The target is diadenosine tetraphosphate hydrolase.

Target sequence: MESKRRVVINFKDITYLKEGTVRQKEAHKVLLELNLFELLKNFNPILVGTIPINIDVESSDLDIICQSENHEDIVKVVREKYGKLPGFEVKTIPSYKNLKTTIITLEYKIFPIEIFVQNKLPEEQDSYLHMLVEYQVLLKEGEVFRSKIIALKQQGLKTEPAFAKLLNLEGNPYEALLTYGLQKGYIS

Starting minibinder sequence: MKLTKKQYLEAVEALLYNYSAAWEPYYKKADEESKKYVKKMMSIYINTQGKKEAKKKMLKVVKEAQ

Predicted structure:
Amino acid sequence: MESKRRVVINFKDITYLKEGTVRQKEAHKVLLELNLFELLKNFNPILVGTIPINIDVESSDLDIICQSENHEDIVKVVREKYGKLPGFEVKTIPSYKNLKTTIITLEYKIFPIEIFVQNKLPEEQDSYLHMLVEYQVLLKEGEVFRSKIIALKQQGLKTEPAFAKLLNLEGNPYEALLTYGLQKGYIS
Amino acid sequence: MKLTKKQYLEAVEALLYNYSAAWEPYYKKADEESKKYVKKMMSIYINTQGKKEAKKKMLKVVKEAQ
Repeated sequence: MESKRRVVINFKDITYLKEGTVRQKEAHKVLLELNLFELLKNFNPILVGTIPINIDVESSDLDIICQSENHEDIVKVVREKYGKLPGFEVKTIPSYKNLKTTIITLEYKIFPIEIFVQNKLPEEQDSYLHMLVEYQVLLKEGEVFRSKIIALKQQGLKTEPAFAKLLNLEGNPYEALLTYGLQKGYIS
Repeated sequence: MKLTKKQYLEAVEALLYNYSAAWEPYYKKADEESKKYVKKMMSIYINTQGKKEAKKKMLKVVKEAQ
């Protein structure tokens, strides 16, 4: 068993992207050019998804999760600054477990950008928890595993289903991956 | 209960952004025929990378359910 360097990324701070892959460096540059995290500072923004953990594919977007009690507050801020950008759109998703969801989309340079808003701490949102579990699995399993995940995703499989498949998890892959992370102590 | 066209369309939007959203309000409460169609849409979501292509396939399922 090879010893692996332990790295603790603070995903709440996008500066780790500066030292990453070409695509991660481009993402960092775009987020700074937009001043997006400063614009969203009152909504607890976290960059999530596949780019932060280096399992993105060509079609991957920038996914940002936020908390807001009144979704119109964050919509107003983003529309005022970016309402004229290509692809600007606001959607409301039907309540799930009594939790309203608003999604703001826009495009900037090479990146589609998606801002996902709930009245829930971002650290408790499923996409953050999935990313944490996926990150820890990648650290433990290594680069061959990462390559297999990317290959499955290039074949069309979504990220969490790809992890569940390689880890031999049964049932709903989104729920199974969270249960797996809890059992391993990757999340709490 | 038998799902309406509106409820199927709502399930499509929920699935595009949150796979688990379709389990609780649409799948769990649906009658057996409607469950068949929601399960098909869930499978499309899992097996289709792009939201645009997934939505196109799911909308065909909504049409089949009519």

All structures and binding outcomes described here are computed predictions, and none has been measured in an experiment.

The starting design is the first baseline, and the first variant mutates its Thr48 to Gln and Gln49 to Asp. Predicted binding is far weaker. In the baseline, these binder loop residues hydrogen-bond to the target's Gly156, Leu157 and Lys158, largely through backbone atoms. The variant cannot be placed reliably on the target, so its contacts are unknown, and the loss cannot be assigned to either mutation alone.

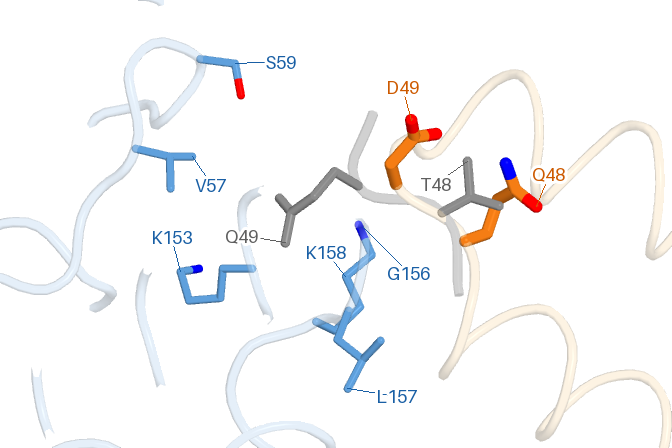
Binder Thr48 to Gln and Gln49 to Asp near target Gly156, Leu157 and Lys158, with old side chains in gray, new ones in orange and target residues in blue. The close-ups each come from a single predicted structure, whose polar contacts are dashed; the text counts only contacts that most of the models share.

Next, Glu13 in the binder's first helix is mutated to Arg. The calculation strongly disfavors this variant. Glu13 forms a salt bridge with target Lys91, whereas the Arg variant has no dependable binding geometry. Reversing the charge probably turns an attraction into a repulsion between two positive side chains.

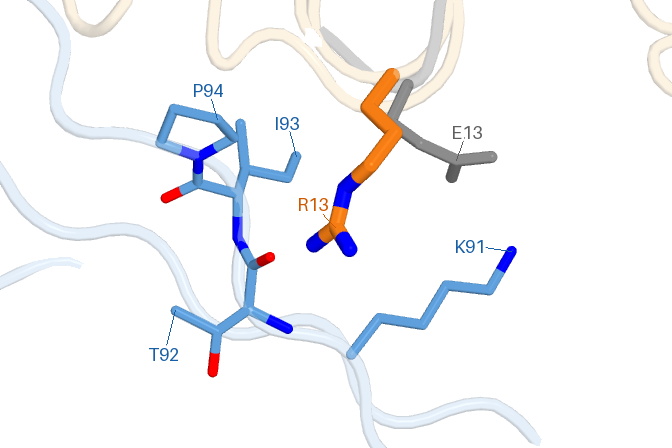
Binder Glu13 to Arg, overlaid on the baseline pose, with target Lys91, Ile93 and Pro94.

Two mutations in the binder's third helix come together, Val38 to Leu and Ile46 to Glu. The pair is predicted to be neutral and is not kept. Position 38 makes no consistent contact with the target as either residue. Glu46 does what Ile46 does, making a main-chain hydrogen bond with target Lys158 and resting against target Pro161 and Pro173. Nearby, binder Gln49 gains contact with target Lys153, while binder Thr48 loses its hydrogen bond to Lys158.

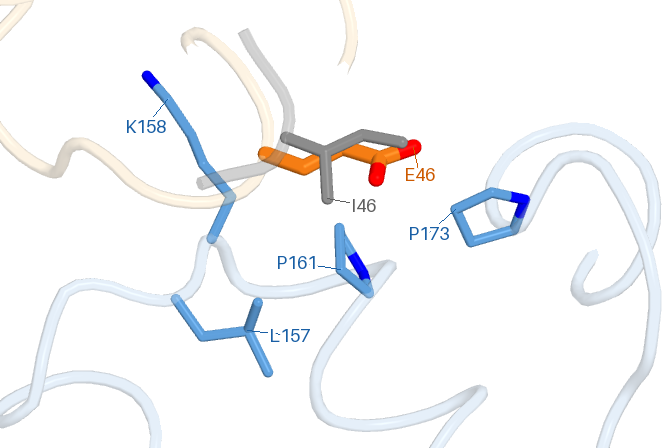
Binder Ile46 to Glu beside target Lys158, Pro161 and Pro173.

Another variant combines Tyr19 to Met, in the binder's second helix, with Gln49 to Tyr. It underperforms badly in silico. In the baseline, Tyr19 lies against target Tyr174, and Gln49 hydrogen-bonds to target Leu157 and Lys158. No convincing complex emerges for the variant. Losing the aromatic ring at position 19 could be responsible, as could replacing a slender amide with a bulky ring at position 49.

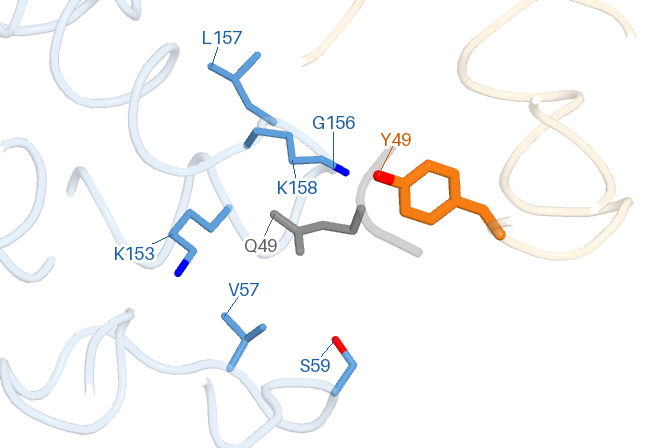
Binder Gln49 to Tyr, overlaid on the baseline pose, with target Lys153, Gly156, Leu157 and Lys158.

Tyr45 to Gln is a single mutation in the binder's third helix. It is predicted to be beneficial, and the variant becomes the baseline. Tyr45 leans on target Lys158 and Tyr174, while Gln45 keeps the Tyr174 contact and adds a hydrogen bond to it. Elsewhere, binder Tyr17 gains packing against target Lys91, and binder Thr48 loses its hydrogen bond to Lys158. The new bond is a tempting explanation, but the benefit may instead come from removing a large ring.

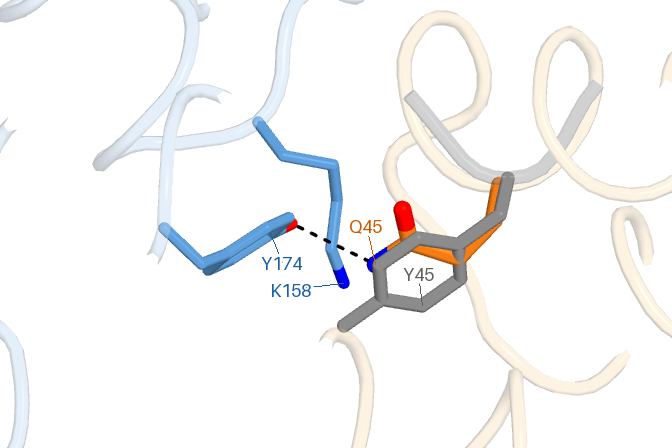
Binder Tyr45 to Gln with target Lys158 and Tyr174.

On this baseline, Asn47 at the end of the binder's third helix is mutated to Asp. The variant is predicted to bind much more weakly. Asn47 only grazes target Gly156 and Leu157, yet with Asp the binder's placement becomes uncertain. The contacts do not explain so large an effect. Since the two side chains have nearly the same shape, the added charge or the lost hydrogen-bond donor may be what matters.

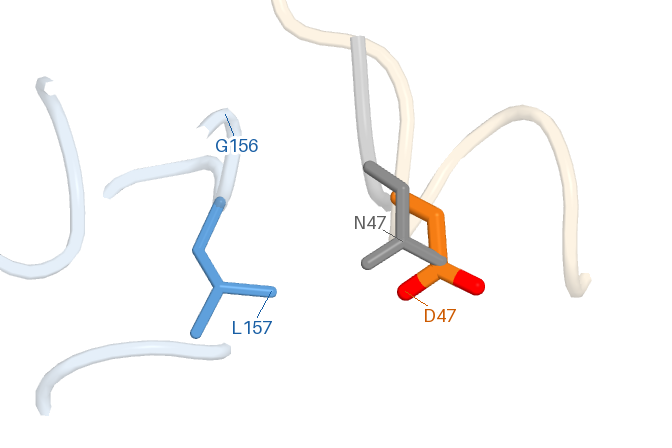
Binder Asn47 to Asp next to target Gly156 and Leu157.

Consider Tyr17 to Gln, in the binder's first helix. This mutation is predicted to be highly deleterious. Tyr17 hydrogen-bonds to target Lys91 and spreads across the target's strands, touching Lys91, Ile93, Ile103 and Glu114. The variant yields no trustworthy complex. Glutamine can form hydrogen bonds, but it presumably cannot replace the broad ring that covers this partly hydrophobic surface.

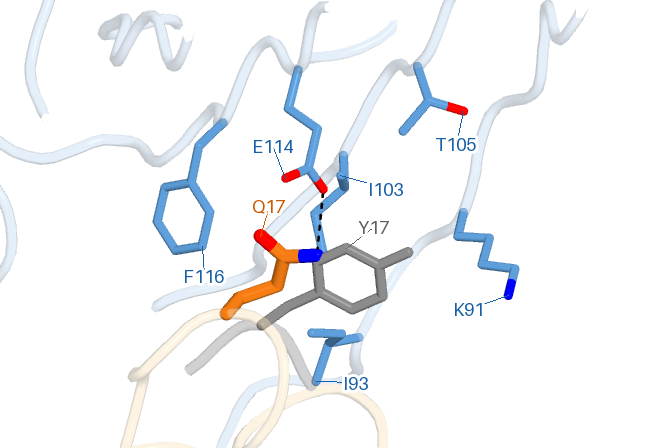
Binder Tyr17 to Gln with target Lys91, Ile93, Ile103 and Glu114.

Binder Ile46 to Glu now appears alone, with Gln45 in place. The calculation favors it, and it joins the baseline. Both residues make the main-chain hydrogen bond with target Lys158 and touch target Pro161. In this background, however, Ile46 no longer packs against target Pro173, and Glu46 does. Restoring that contact may explain the gain, since there is nothing to restore in the earlier neutral pair. That comparison is imperfect, because the pair also includes Val38 to Leu.

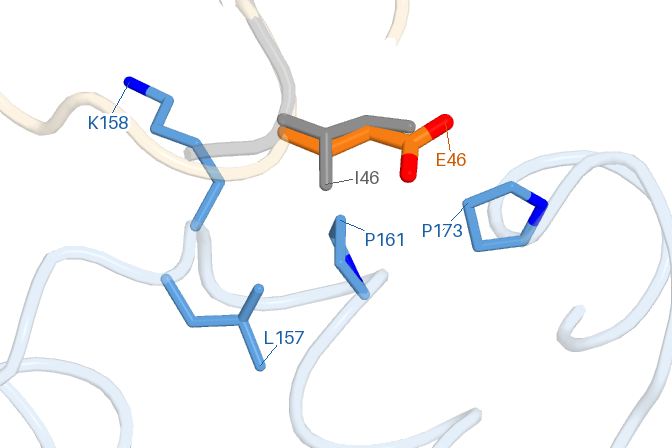
Binder Ile46 to Glu with target Leu157, Lys158, Pro161 and Pro173.

The next variant carries binder Glu13 to Met and Asn47 to Gln. Its predicted binding is much weaker. Methionine cannot reproduce the salt bridge to target Lys91, and glutamine lengthens a side chain that sits at the edge of target Gly156 and Leu157. The modelled complex is too uncertain to read. The missing charge pair is a plausible cause, although the two effects are not separated.

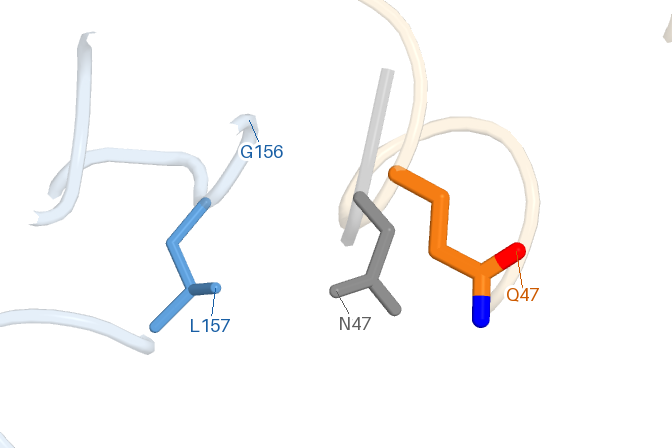
Binder Asn47 to Gln beside target Gly156 and Leu157.

Binder Glu13 to Val is made on its own. It too is strongly disfavored by the calculation. Valine offers target Lys91 no charge to pair with, and the binder has no well-defined position. Since an uncharged replacement is costly as well as a positive one, the salt bridge itself appears important, though valine's poor fit to helices may contribute.

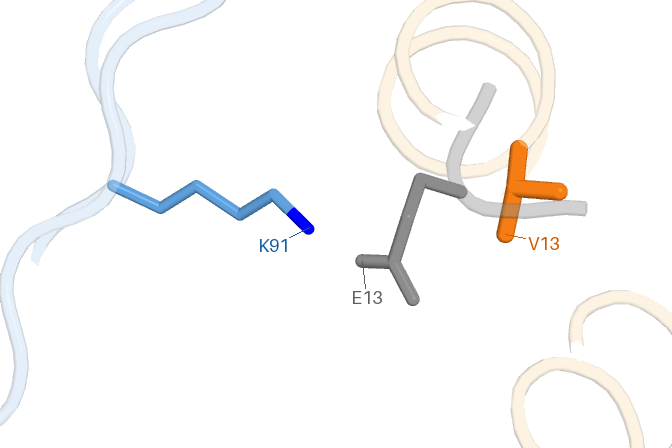
Binder Glu13 to Val with target Lys91.

In the loop after the binder's third helix, Thr48 is mutated to Asp. The variant underperforms in silico by a wide margin. Thr48 shares a backbone hydrogen bond with target Gly156, and no reliable contacts can be assigned to Asp48. Aspartate has the same backbone atoms, so that bond alone does not explain the result. The side chain may influence the loop shape that presents those atoms.

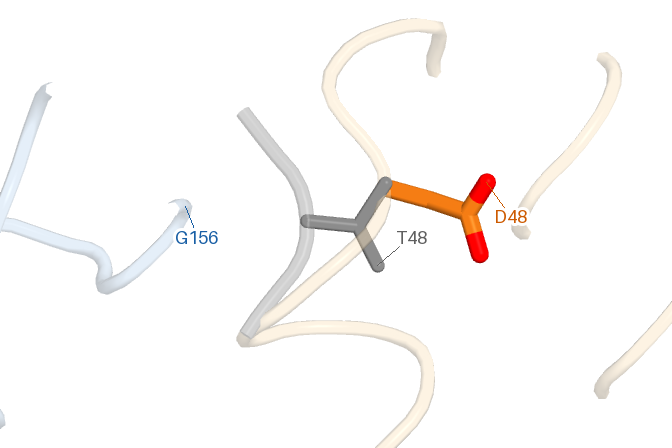
Binder Thr48 to Asp next to target Gly156.

One position along the binder, Gln49 is mutated to Arg. Predicted binding is weaker. Gln49 hydrogen-bonds to the backbone of target Lys153 and Leu157 and lies against Gly156. Arg49 keeps the Lys153 bond but trades the others for packing on target Val57 and a hydrogen bond to target Ser59. Binder Trp23 also gains packing and a hydrogen bond with target Glu175. These additions apparently do not make up for a looser hold on the target's loop.

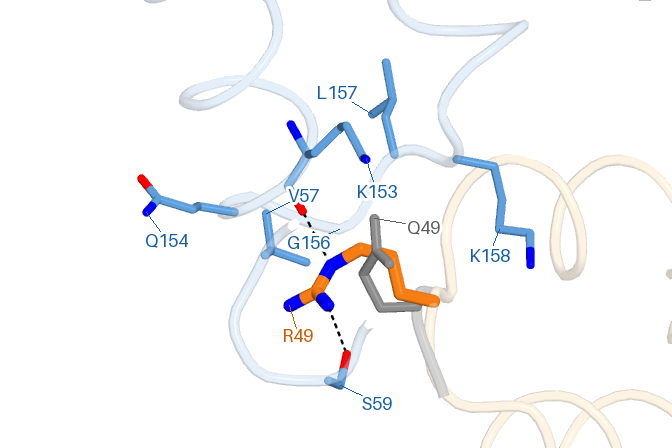
Binder Gln49 to Arg with target Val57, Ser59, Lys153, Gly156 and Leu157.

In the binder's second helix, Trp23 to Glu is paired with Pro25 to Leu. This variant is predicted to bind far more tightly, and both mutations enter the baseline. Trp23 simply rests on target Asn172, whereas Glu23 also hydrogen-bonds to it. Pro25 contacts target Tyr96, whereas Leu25 contacts target Pro94.

The effects spread further. Binder Ser20 gains hydrogen bonds to target Asn172 and Glu175, and binder Tyr19 reaches target Pro173. Meanwhile, binder Glu10, Tyr17 and Asn18 lose their packing on target Pro94, Ile93 and Phe116, respectively. The new polar network may drive the gain, and replacing proline may let the helix settle differently, but neither mutation can take the credit alone.

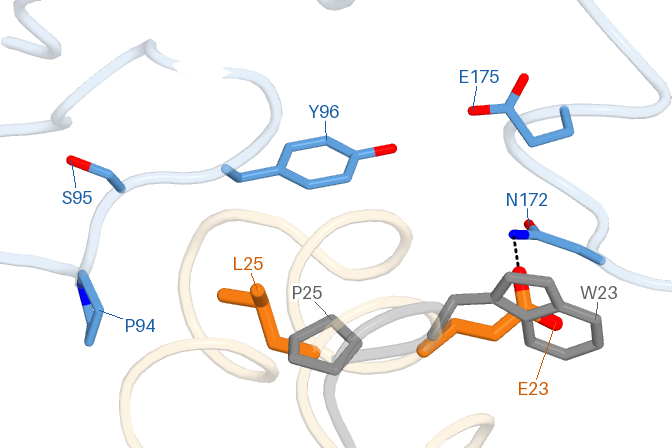
Binder Trp23 to Glu and Pro25 to Leu with target Pro94, Tyr96, Asn172 and Glu175.

Binder Gln45 is then mutated to Ala. Predicted binding is essentially unchanged, and Gln45 stays. Alanine gives up the hydrogen bond and packing with target Tyr174 and only brushes target Lys158, while binder Tyr19 loses its contact with target Pro173. The Gln45 bond therefore seems dispensable here, which supports the idea that the earlier gain comes from removing tyrosine.

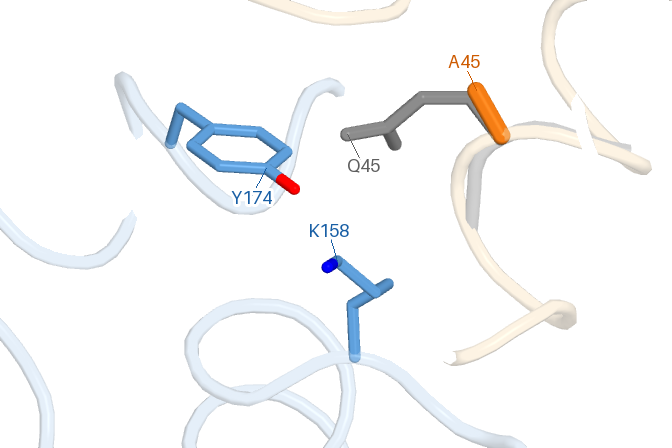
Binder Gln45 to Ala with target Lys158 and Tyr174.

Asn18 to Phe, in the link between the binder's first two helices, is combined with Gln45 to Trp. Together they are predicted to be severely deleterious. Asn18 sits just within reach of target Ile93, Tyr96, Thr101, Phe116 and Gln118, and Gln45 engages target Tyr174. With both rings added, the binder has no credible docking position. Crowding at either site is a reasonable guess.

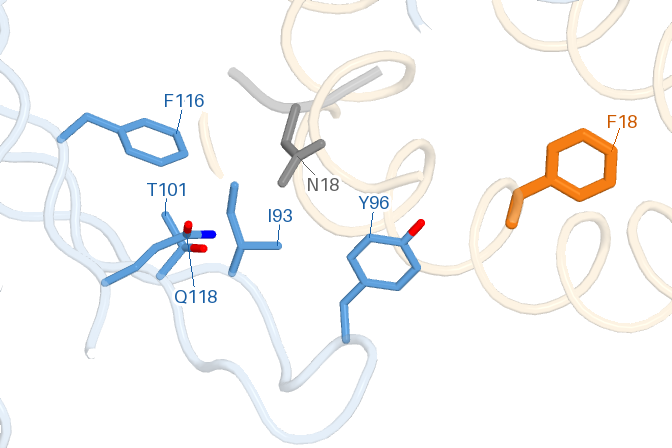
Binder Asn18 to Phe, overlaid on the baseline pose, with target Ile93, Tyr96, Thr101, Phe116 and Gln118.

Leu25 to Ile exchanges one isomer for another in the binder's second helix. The mutation is predicted to be neutral, so the baseline retains Leu25. Both side chains sit against target Pro94, suggesting that this hydrophobic contact tolerates a change in branching.

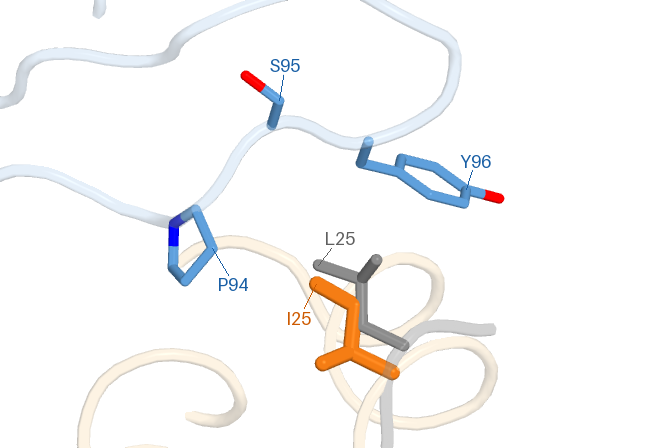
Binder Leu25 to Ile beside target Pro94, Ser95 and Tyr96.

In the same binder helix, Ser20 is mutated to Ile. The calculation disfavors this heavily. Ser20 hydrogen-bonds to target Asn172 and Glu175, while the variant's binding mode is unresolved. Isoleucine has no hydroxyl and is considerably larger, so it probably both removes polar interactions and crowds a close approach to the target.

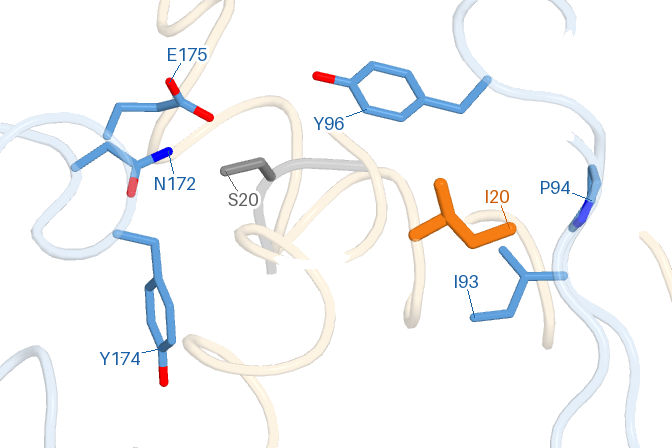
Binder Ser20 to Ile, overlaid on the baseline pose, with target Tyr96, Asn172, Tyr174 and Glu175.

Binder Gln49 to Tyr returns, this time without a partner mutation. The variant is predicted to bind far more weakly. In the baseline, Gln49 hydrogen-bonds to the backbone of target Lys153, Gly156 and Leu157 and nestles against Lys153 and Gly156. With tyrosine, no reliable complex is predicted. This mutation is thus damaging by itself in this background, probably because a rigid ring cannot match the amide's fit.

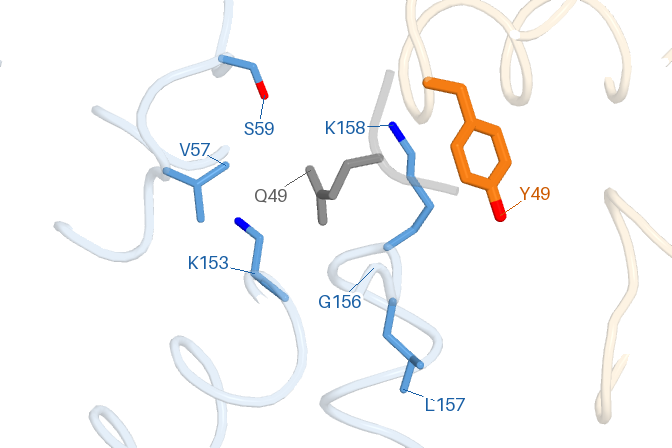
Binder Gln49 to Tyr, superposed on the baseline pose, near target Lys153, Gly156 and Leu157.

The best design overall carries Trp23 to Glu, Pro25 to Leu, Tyr45 to Gln and Ile46 to Glu. It far outperforms the starting design in silico, and its interface is predicted with confidence.

Final sequence: MKLTKKQYLEAVEALLYNYSAAEELYYKKADEESKKYVKKMMSIQENTQGKKEAKKKMLKVVKEAQ

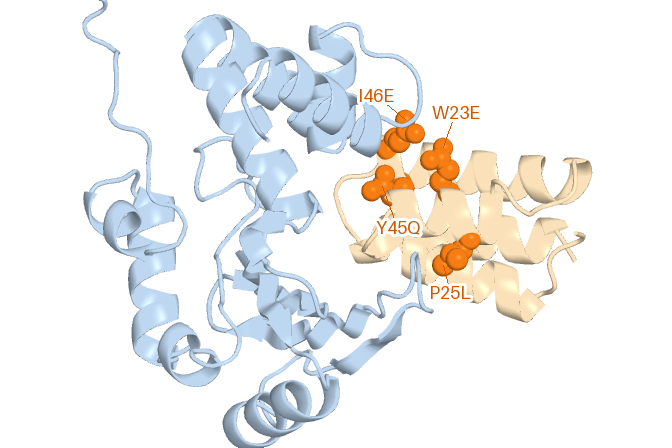
The whole final complex, with the target in pale blue, the binder in pale orange and the side chains that differ from the start as orange spheres.

The predictions favor a binder that engages three parts of this target. On the target's strands, they favor an acidic residue at binder position 13, paired with target Lys91, and a tyrosine at position 17, covering target Lys91, Ile103 and Glu114. Binder Lys51 adds modelled salt bridges to target Asp61 and Glu114, although no variant tests it.

Along the target's Lys153 to Lys158 segment, recognition relies on backbone hydrogen bonds with binder positions 46, 48 and 49. The favored residues are Glu46, which also rests on target Pro161 and Pro173, followed by Asn47, Thr48 and Gln49.

Around the target's Asn172 to Glu175, the favored design has a tyrosine at binder position 19, never varied alone, and a small hydrogen-bonding serine at position 20. Binder Glu23 and Leu25 are favored as a pair, with Ile serving about as well as Leu against target Pro94. Binder position 45 suits a modest side chain such as Gln or Ala.

The predictions argue against removing the binder's acid at position 13 or its ring at 17, placing a bulky hydrophobic residue at 20, introducing Asp at 47 or 48, and replacing Gln49 with Arg or Tyr. A large aromatic residue at position 45 is probably also best avoided.